Researcher: The target is the gamma-butyrobetaine hydroxylase-like N-terminal domain-containing protein from Pirellula sp. SH-Sr6A.

Target sequence: MMHRPKSLKLSPRRSLEIEWDDGAVLDYPFRHLRDACPCATCKEKKRASDGKPANPLAILAPSETVPLSVAEVRPVGNYAYNIGFSDGHSSGLFTIEYLRQIGKPMPPP

Starting minibinder: NNFDDIEAELDEDGRVIVHIKSPRYKIISVTRYDLDDYVNVYVYVYDIEDGELELYIFLLDKPRQ

A model of the two together, with the target as the first chain:
């Protein structure tokens, strides 16, 4: 049986939290969401082995100098949220089903 | 938990009502996005105790005709 969110909370420096219609409250730290991004590009990067090693002459991308956060959460139909990140990545379509799957228990108070 | 202190609902006319149940939070803005079967209500609040802006999104069912 698929659960549906009742509400979402975006804490600006920490995580997304979702209260679900069955009473569960799940936690989504921003790094976890970014690492779990389901888009084809992110899946391909994970299947590829090690990414490119740091080149000492490389210029850091602007997004690498800013702490990771969620910049946008946009509803897509009745089935997903598009989540945009502060590193410029916004192609992640997180279905409601997937969000339920990857949620973590809330940390203790 | 934090979700109990801020609530949203649709009234009989389909208008959004936001309830702040704690003096900890001050409403900064409320934005509404209508979808086919749902309304997403974005409530930005200032959390006086933490000194920061927080976003709550509520999913409210629409009656269908």
């Amino acid at each position: 049986m698929m659960h549906r969110p009742k509400s979402l909370k975006l804490s600006p420096r920490r995580s997304l939290e979702i209260e679900w219609d069955d009473g569960a409250v799940l936690d989504y730290p921003f790094r976890h969401l970014r690492d779990a991004c389901p888009c084809a590009t992110c899946k391909e990067k994970k299947r590829a082995s090690d990414g490119k090693p740091a080149n000492p002459l490389a210029i850091l991308a602007p997004s690498e100098t800013v702490p990771l956060s969620v910049a946008e959460v946009r509803p897509v139909g009745n089935y997903a949220y598009n989540i945009g990140f502060s590193d410029g990545h916004s192609s992640g379509l997180f279905t409601i089903e997937y969000l339920r799957q990857i949620g973590k228990p809330m940390p203790p108070p | 938990n934090n979700f109990d202190d801020i609530e949203a609902e649709l009234d009989e006319d389909g208008r959004v009502i936001v309830h702040i149940k704690s003096p900890r939070y001050k409403i900064i803005s409320v934005t509404r996005y209508d979808l086919d079967d749902y309304v997403n209500v974005y409530v930005y609040v200032y959390d006086i105790e933490d000194g920061e802006l927080e976003l709550y999104i509520f999913l409210l069912d629409k009656p269908r005709q």

Modeller: All the structures and binding effects here are computed predictions, not measurements.

Researcher: The first candidate is Asp36→Asn/Ile57→Met. The binder's loop residue Asp36 grazes target Asn78. Its Ile57, in a strand, makes a backbone hydrogen bond with target Leu8 and packs against Leu8 and Val73. Does binding strengthen or weaken?

Modeller: It is predicted to weaken sharply. No reliable complex emerges, and this pair alone cannot tell us which swap is responsible.

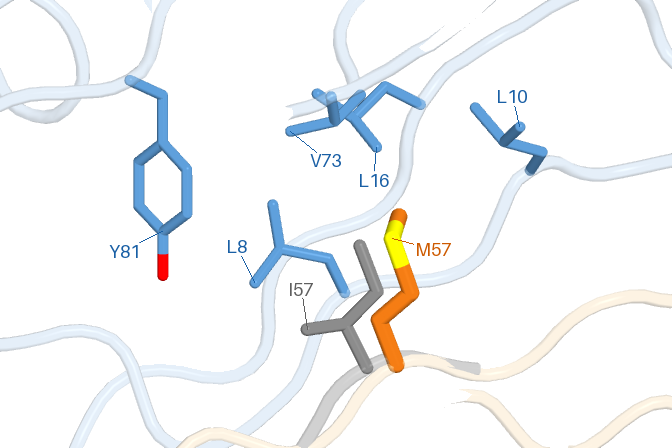
Ile57→Met, old side chain gray and new orange, with target Leu8, Leu10, Leu16, Val73 and Tyr81 in blue. Dashes in these pictures mark polar contacts in a single prediction; the discussion ignores those that don't recur across predictions.

Researcher: Take Ile57→Met alone, at that same Leu8 and Val73 contact. The effect?

Modeller: Negative, and strongly so in the prediction. This swap is enough to leave the binder without a convincing placement. Methionine is hydrophobic too, so shape probably matters here.

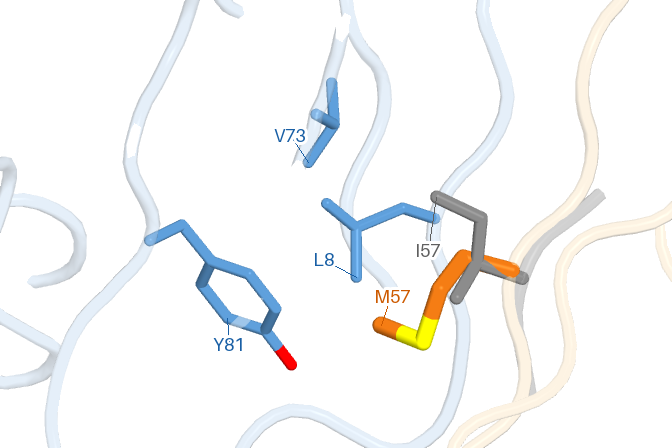
Ile57→Met beside target Leu8, Val73 and Tyr81.

Researcher: The binder's Tyr42, on a strand, hydrogen-bonds to the backbone of target Val73 and rests against Val73 and Pro75. Would Tyr42→Trp lose grip?

Modeller: Yes, its predicted grip loosens greatly, with no dependable bound structure. Tryptophan lacks the hydroxyl and is bulkier, and either difference could spoil the fit.

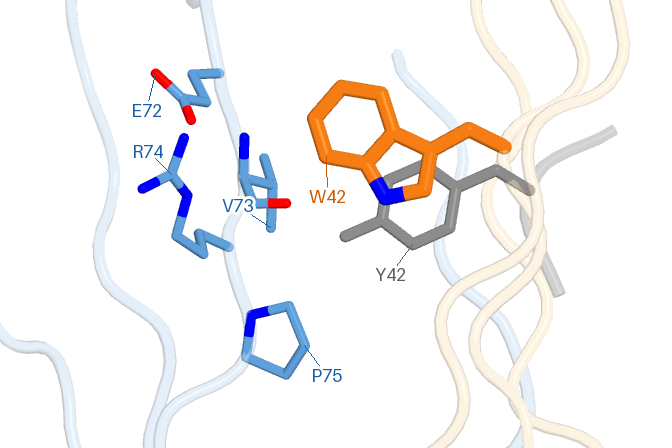
Tyr42→Trp beside target Glu72, Val73, Arg74 and Pro75.

Researcher: Ile57→Tyr/Phe58→Trp changes the residue against target Leu8 and Val73, plus its neighbour, which lies on target Ser7. Is binding unchanged?

Modeller: No, predicted binding goes far down, and the docking is again uncertain. Crowding by the larger rings is plausible, but their effects cannot be separated.

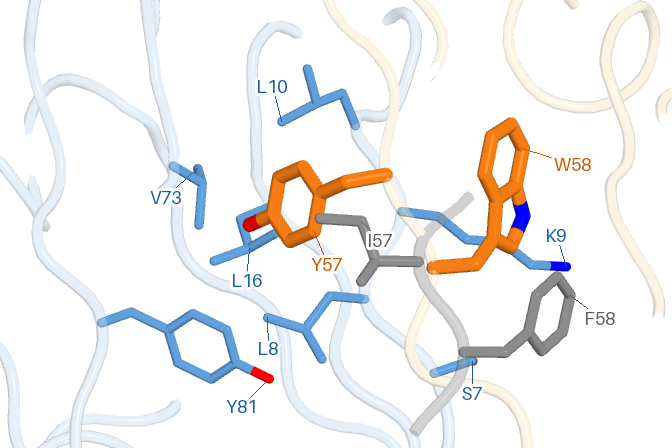
Ile57→Tyr/Phe58→Trp with target Ser7, Leu8, Lys9, Leu10, Leu16, Val73 and Tyr81.

Researcher: What happens to affinity with Ile57→Ser, a small polar residue facing target Leu8 and Val73?

Modeller: Predicted affinity falls steeply, without a trustworthy complex. Serine probably leaves that hydrophobic patch unfilled. The starting design remains the parent sequence.

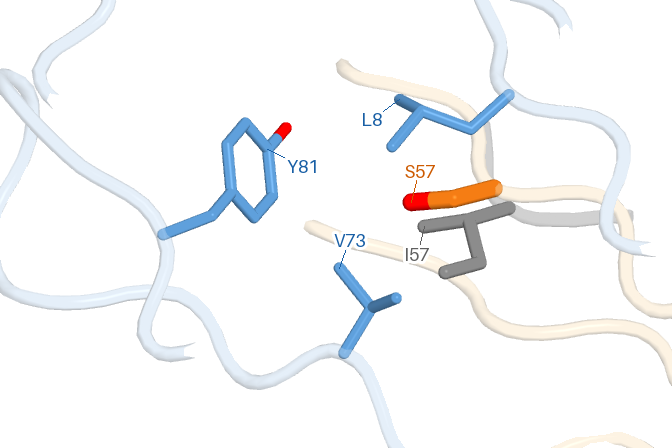
Ile57→Ser beside target Leu8, Val73 and Tyr81.

Researcher: The binder's Tyr56 leans on target Lys9. How does Tyr56→Trp stack up against the parent sequence?

Modeller: Roughly level in the prediction, so it is not kept. Tryptophan also lies on Lys9, suggesting that either ring suits the lysine's long chain. Binder Asn2 gains a hydrogen bond to Lys9 and Glu54 reaches target Pro12, while Phe3 leaves target Leu8.

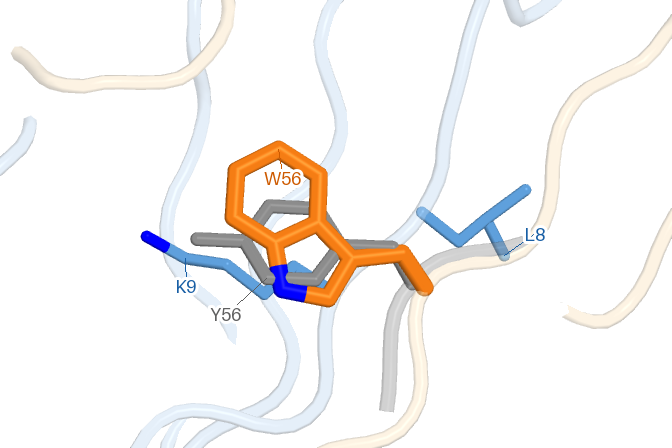
Tyr56→Trp beside target Leu8 and Lys9.

Researcher: Binder Asp61 forms a salt bridge with target Arg4. Does Asp61→Tyr strengthen or weaken binding?

Modeller: Neither; predicted binding stays about the same, and Asp61 stays. Tyrosine finds no lasting partner, so the salt bridge seems to contribute little.

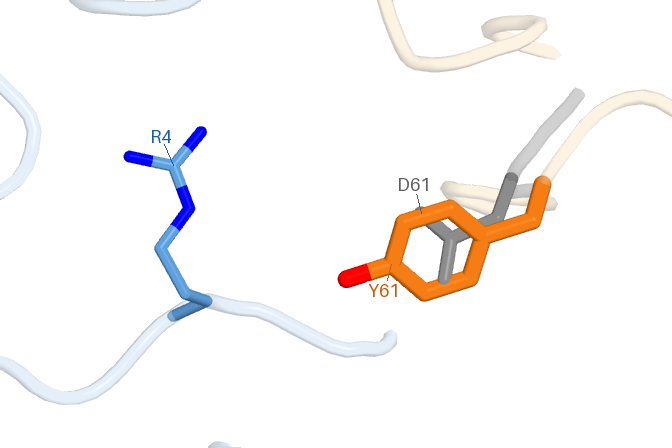
Asp61→Tyr near target Arg4.

Researcher: Leu35, on a binder strand, touches target Pro75. What is the effect of Leu35→Val?

Modeller: Positive, as predicted, and this becomes the parent sequence. Valine touches both Pro75 and Gly77, and binder Asp36 settles against target Asn78. The shorter side chain, which favors strands, may let that target loop come closer.

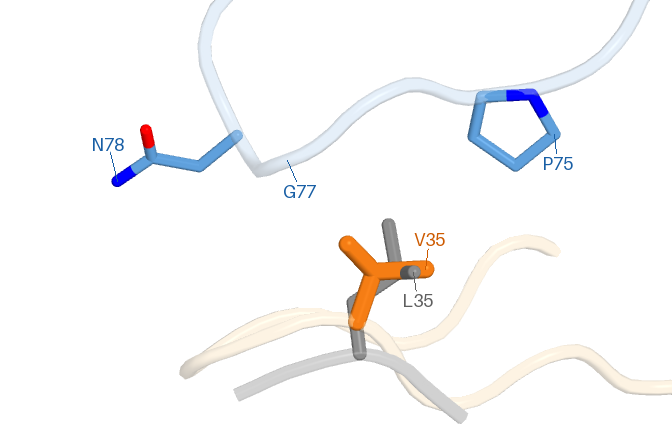
Leu35→Val beside target Pro75, Gly77 and Asn78.

Researcher: Binder Tyr38 hydrogen-bonds to target Arg4 and contacts Arg4 and Asn78. Would Tyr38→Val lose grip?

Modeller: No, its predicted grip stays about the same, and the swap is left out. Valine has no persistent target contact, and binder Asp36 slips off Asn78. These contacts appear dispensable.

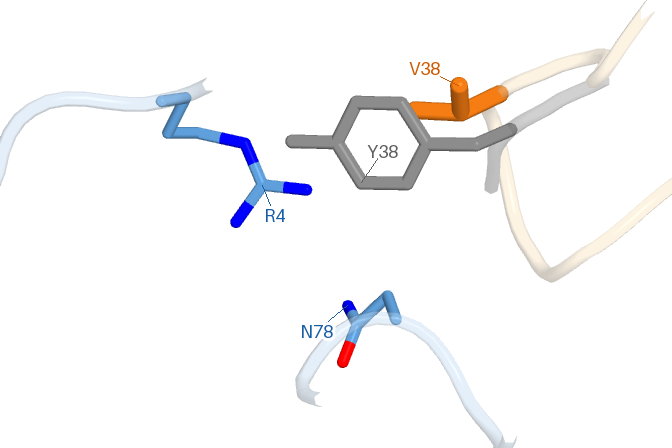
Tyr38→Val near target Arg4 and Asn78.

Researcher: Binder Leu59 touches target Pro5 and shares a backbone hydrogen bond with Lys6. Does Leu59→Pro leave binding unchanged?

Modeller: No, predicted binding goes up, and proline joins Val35 in the parent sequence. It loses the hydrogen bond but nestles against target Pro5, Lys6 and Leu8. Its compact, rigid ring may suit this end of the paired strands. That apparently outweighs changes elsewhere: binder Asp4 approaches the like-charged target Glu19, and binder Val35, Asp36 and Tyr38 lose their packing on target Gly77, Asn78 and Arg4 respectively.

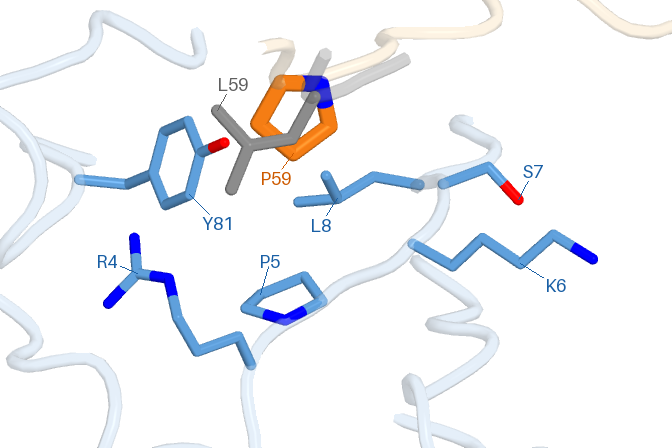
Leu59→Pro with target Arg4, Pro5, Lys6, Ser7, Leu8 and Tyr81.

Researcher: Asp50, in a binder loop, has no regular target contact. What happens to affinity with Asp50→Tyr?

Modeller: Predicted affinity holds steady, so the parent sequence stands. The ring reaches target Pro12, a natural partner for an aromatic, but that alone seems insufficient.

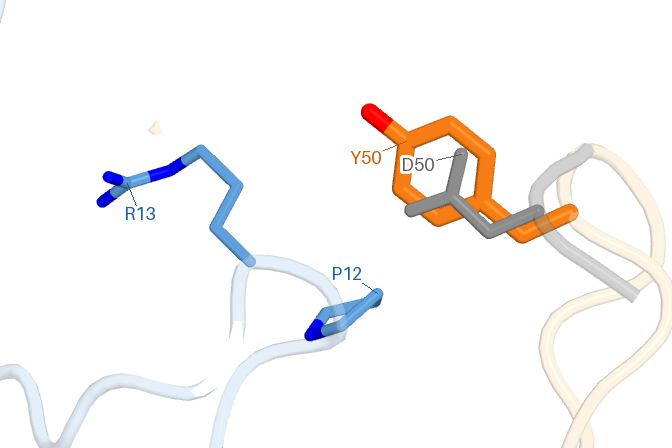
Asp50→Tyr near target Pro12 and Arg13.

Researcher: How does Phe58→His, where the binder lies on target Ser7, compare with the parent sequence?

Modeller: It is predicted to be about level and is not adopted. Histidine hydrogen-bonds to Ser7, and binder Val35 regains target Gly77. A polar contact seems to serve as well as packing here.

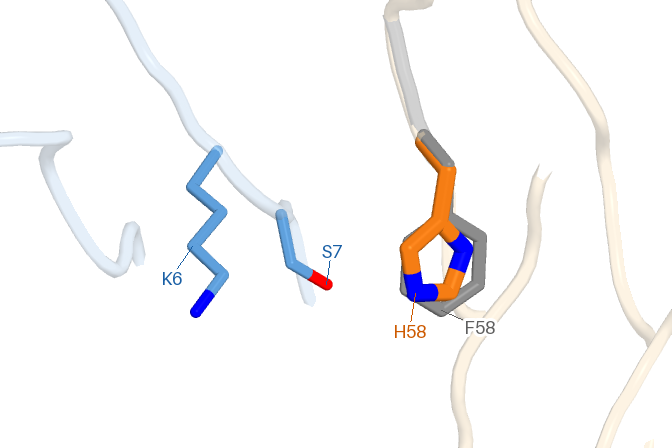
Phe58→His beside target Lys6 and Ser7.

Researcher: In the current parent sequence, Glu54 makes a salt bridge with target Lys9. Does Glu54→Leu strengthen or weaken binding?

Modeller: Neither, by the prediction, so Glu54 remains. Leucine touches target Ser11 instead, and binder Glu52 loses target Pro12. This salt bridge also looks replaceable.

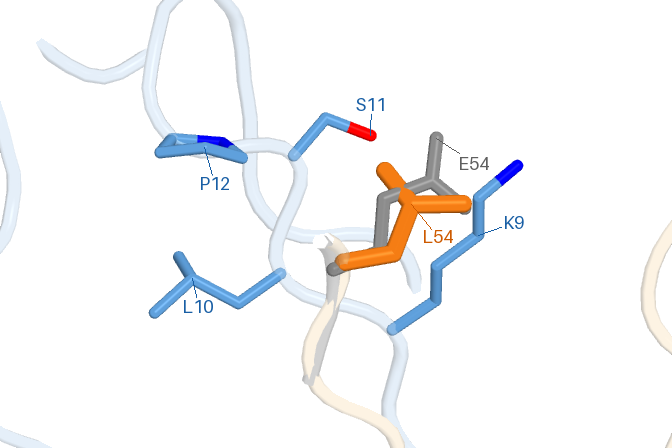
Glu54→Leu with target Lys9, Leu10, Ser11 and Pro12.

Researcher: Ile57→Leu puts an isomer against target Leu8 and Val73. The effect?

Modeller: Negative in the prediction, so isoleucine stays. Leucine keeps the backbone bond and packing with Leu8 but trades Val73 for target Tyr81. Binder Asn40 loses its hydrogen bond to Tyr81, and Tyr42 comes off target Pro75. Together with the other swaps here, this suggests the site needs isoleucine's particular shape, branched next to the backbone.

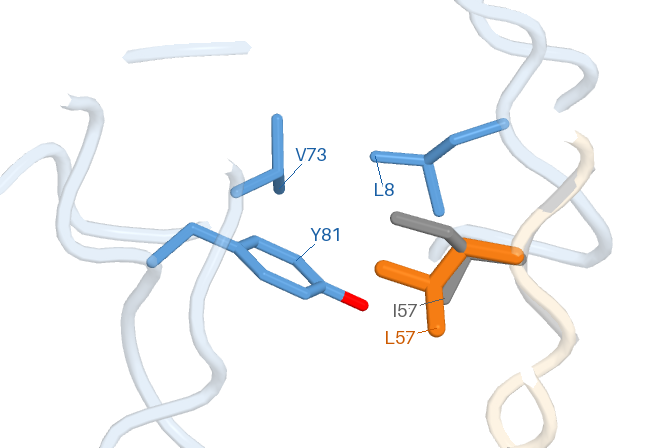
Ile57→Leu beside target Leu8, Val73 and Tyr81.

Researcher: Binder Pro59 sits against target Pro5, Lys6 and Leu8. Would Pro59→Met lose grip?

Modeller: Yes, its modelled grip loosens, and proline is retained. Methionine restores the backbone bond to Lys6 and touches target Pro5 and Tyr81, but misses Leu8. Binder Val35 and Asp36 gain contacts and Asp4 moves away from target Glu19, while binder Glu54 loses its salt bridge. Since leucine also trails proline, rigidity or the Leu8 contact may matter more than that backbone bond.

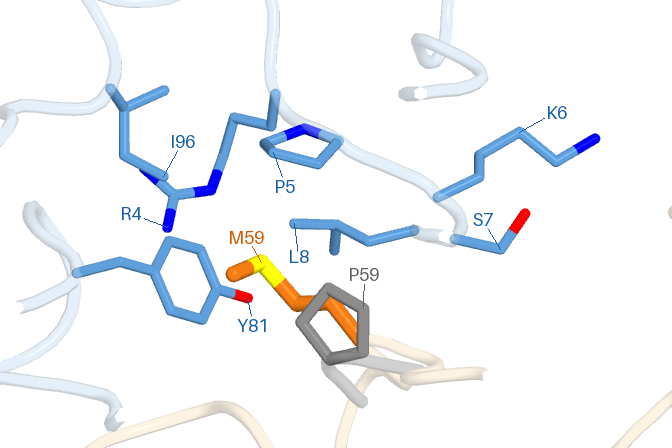
Pro59→Met with target Arg4, Pro5, Lys6, Ser7, Leu8, Tyr81 and Ile96.

Researcher: Asp50→Tyr/Tyr56→Trp changes a loop residue with no regular partner and the ring on target Lys9. Is binding unchanged?

Modeller: No, predicted binding rises, and both enter the parent sequence. Tyr50 meets target Pro12, as does binder Glu54, and Trp56 covers Lys9. Salt bridges from binder Glu52 to target Arg13 and from Glu54 to Lys9 disappear, as does binder Phe3's contact with target Leu8. Each swap was neutral alone, Trp56 in the starting design, so small packing gains may add up, though neither can be credited individually.

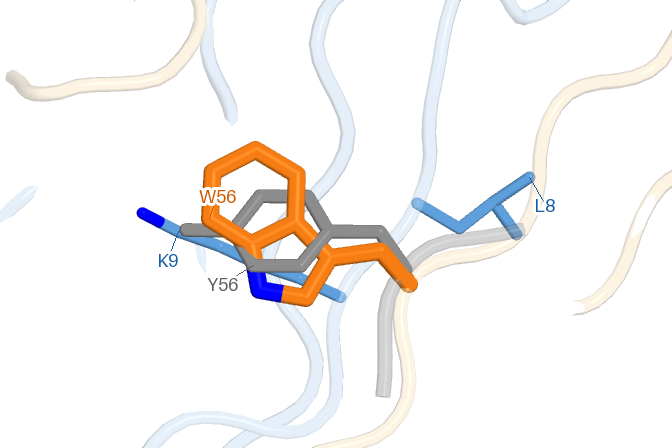
Tyr56→Trp beside target Leu8 and Lys9.

Researcher: Consider Lys26→Arg/Asn40→Tyr, both on binder strands. Lys26 has no stable target contact, while Asn40 touches target Pro75 and Tyr81 and hydrogen-bonds to Tyr81. What happens to affinity?

Modeller: Computed affinity barely moves, and neither swap is kept. Arg26 also finds no partner. Tyr40 keeps the packing but hydrogen-bonds to the backbone of target Gly77 instead, and binder Tyr38 gains a bond to target Asn78. It looks like an even exchange.

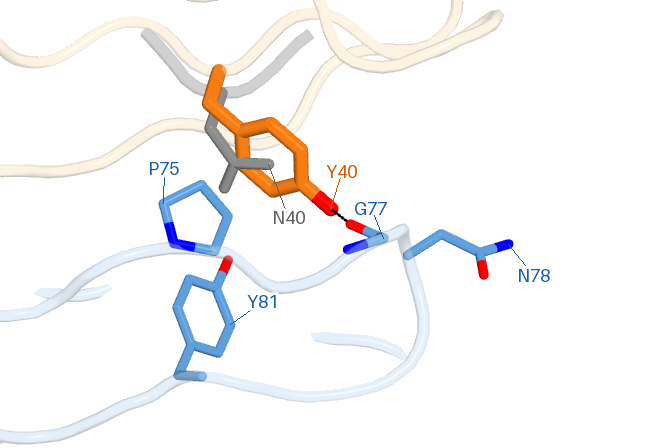
Asn40→Tyr with target Pro75, Gly77, Asn78 and Tyr81.

Researcher: Which design is best overall?

Modeller: The one carrying Leu35→Val/Asp50→Tyr/Tyr56→Trp/Leu59→Pro. It is predicted to bind far better than the start, with a confidently modelled interface.

Its sequence: NNFDDIEAELDEDGRVIVHIKSPRYKIISVTRYDVDDYVNVYVYVYDIEYGELELWIFPLDKPRQ

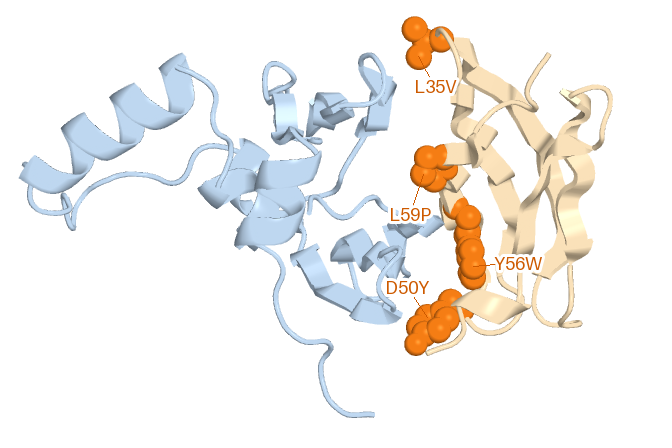
The whole final complex, target pale blue and binder pale orange, with side chains that differ from the start as orange spheres.

Researcher: What does this target want from a binder?

Modeller: The predictions favor a strand paired with the target's own, through backbone bonds from binder Leu55 to target Leu10 and from Ile57 to target Leu8. They favor isoleucine at 57 and tyrosine at 42, both against target Val73, and proline at 59. Around that core, they favor aromatic Tyr50 and Trp56 together, on target Pro12 and Lys9. Valine is preferred to leucine at 35, although its direct contacts do not persist in the final model. Binder Phe3 also lies across the target's strands, but no swap tests it.

Binder positions 38, 40, 54, 58 and 61 look more tolerant, and the salt bridges tested seem optional. The predictions argue against methionine, leucine or serine at 57, tryptophan at 42, and a long, flexible side chain at 59.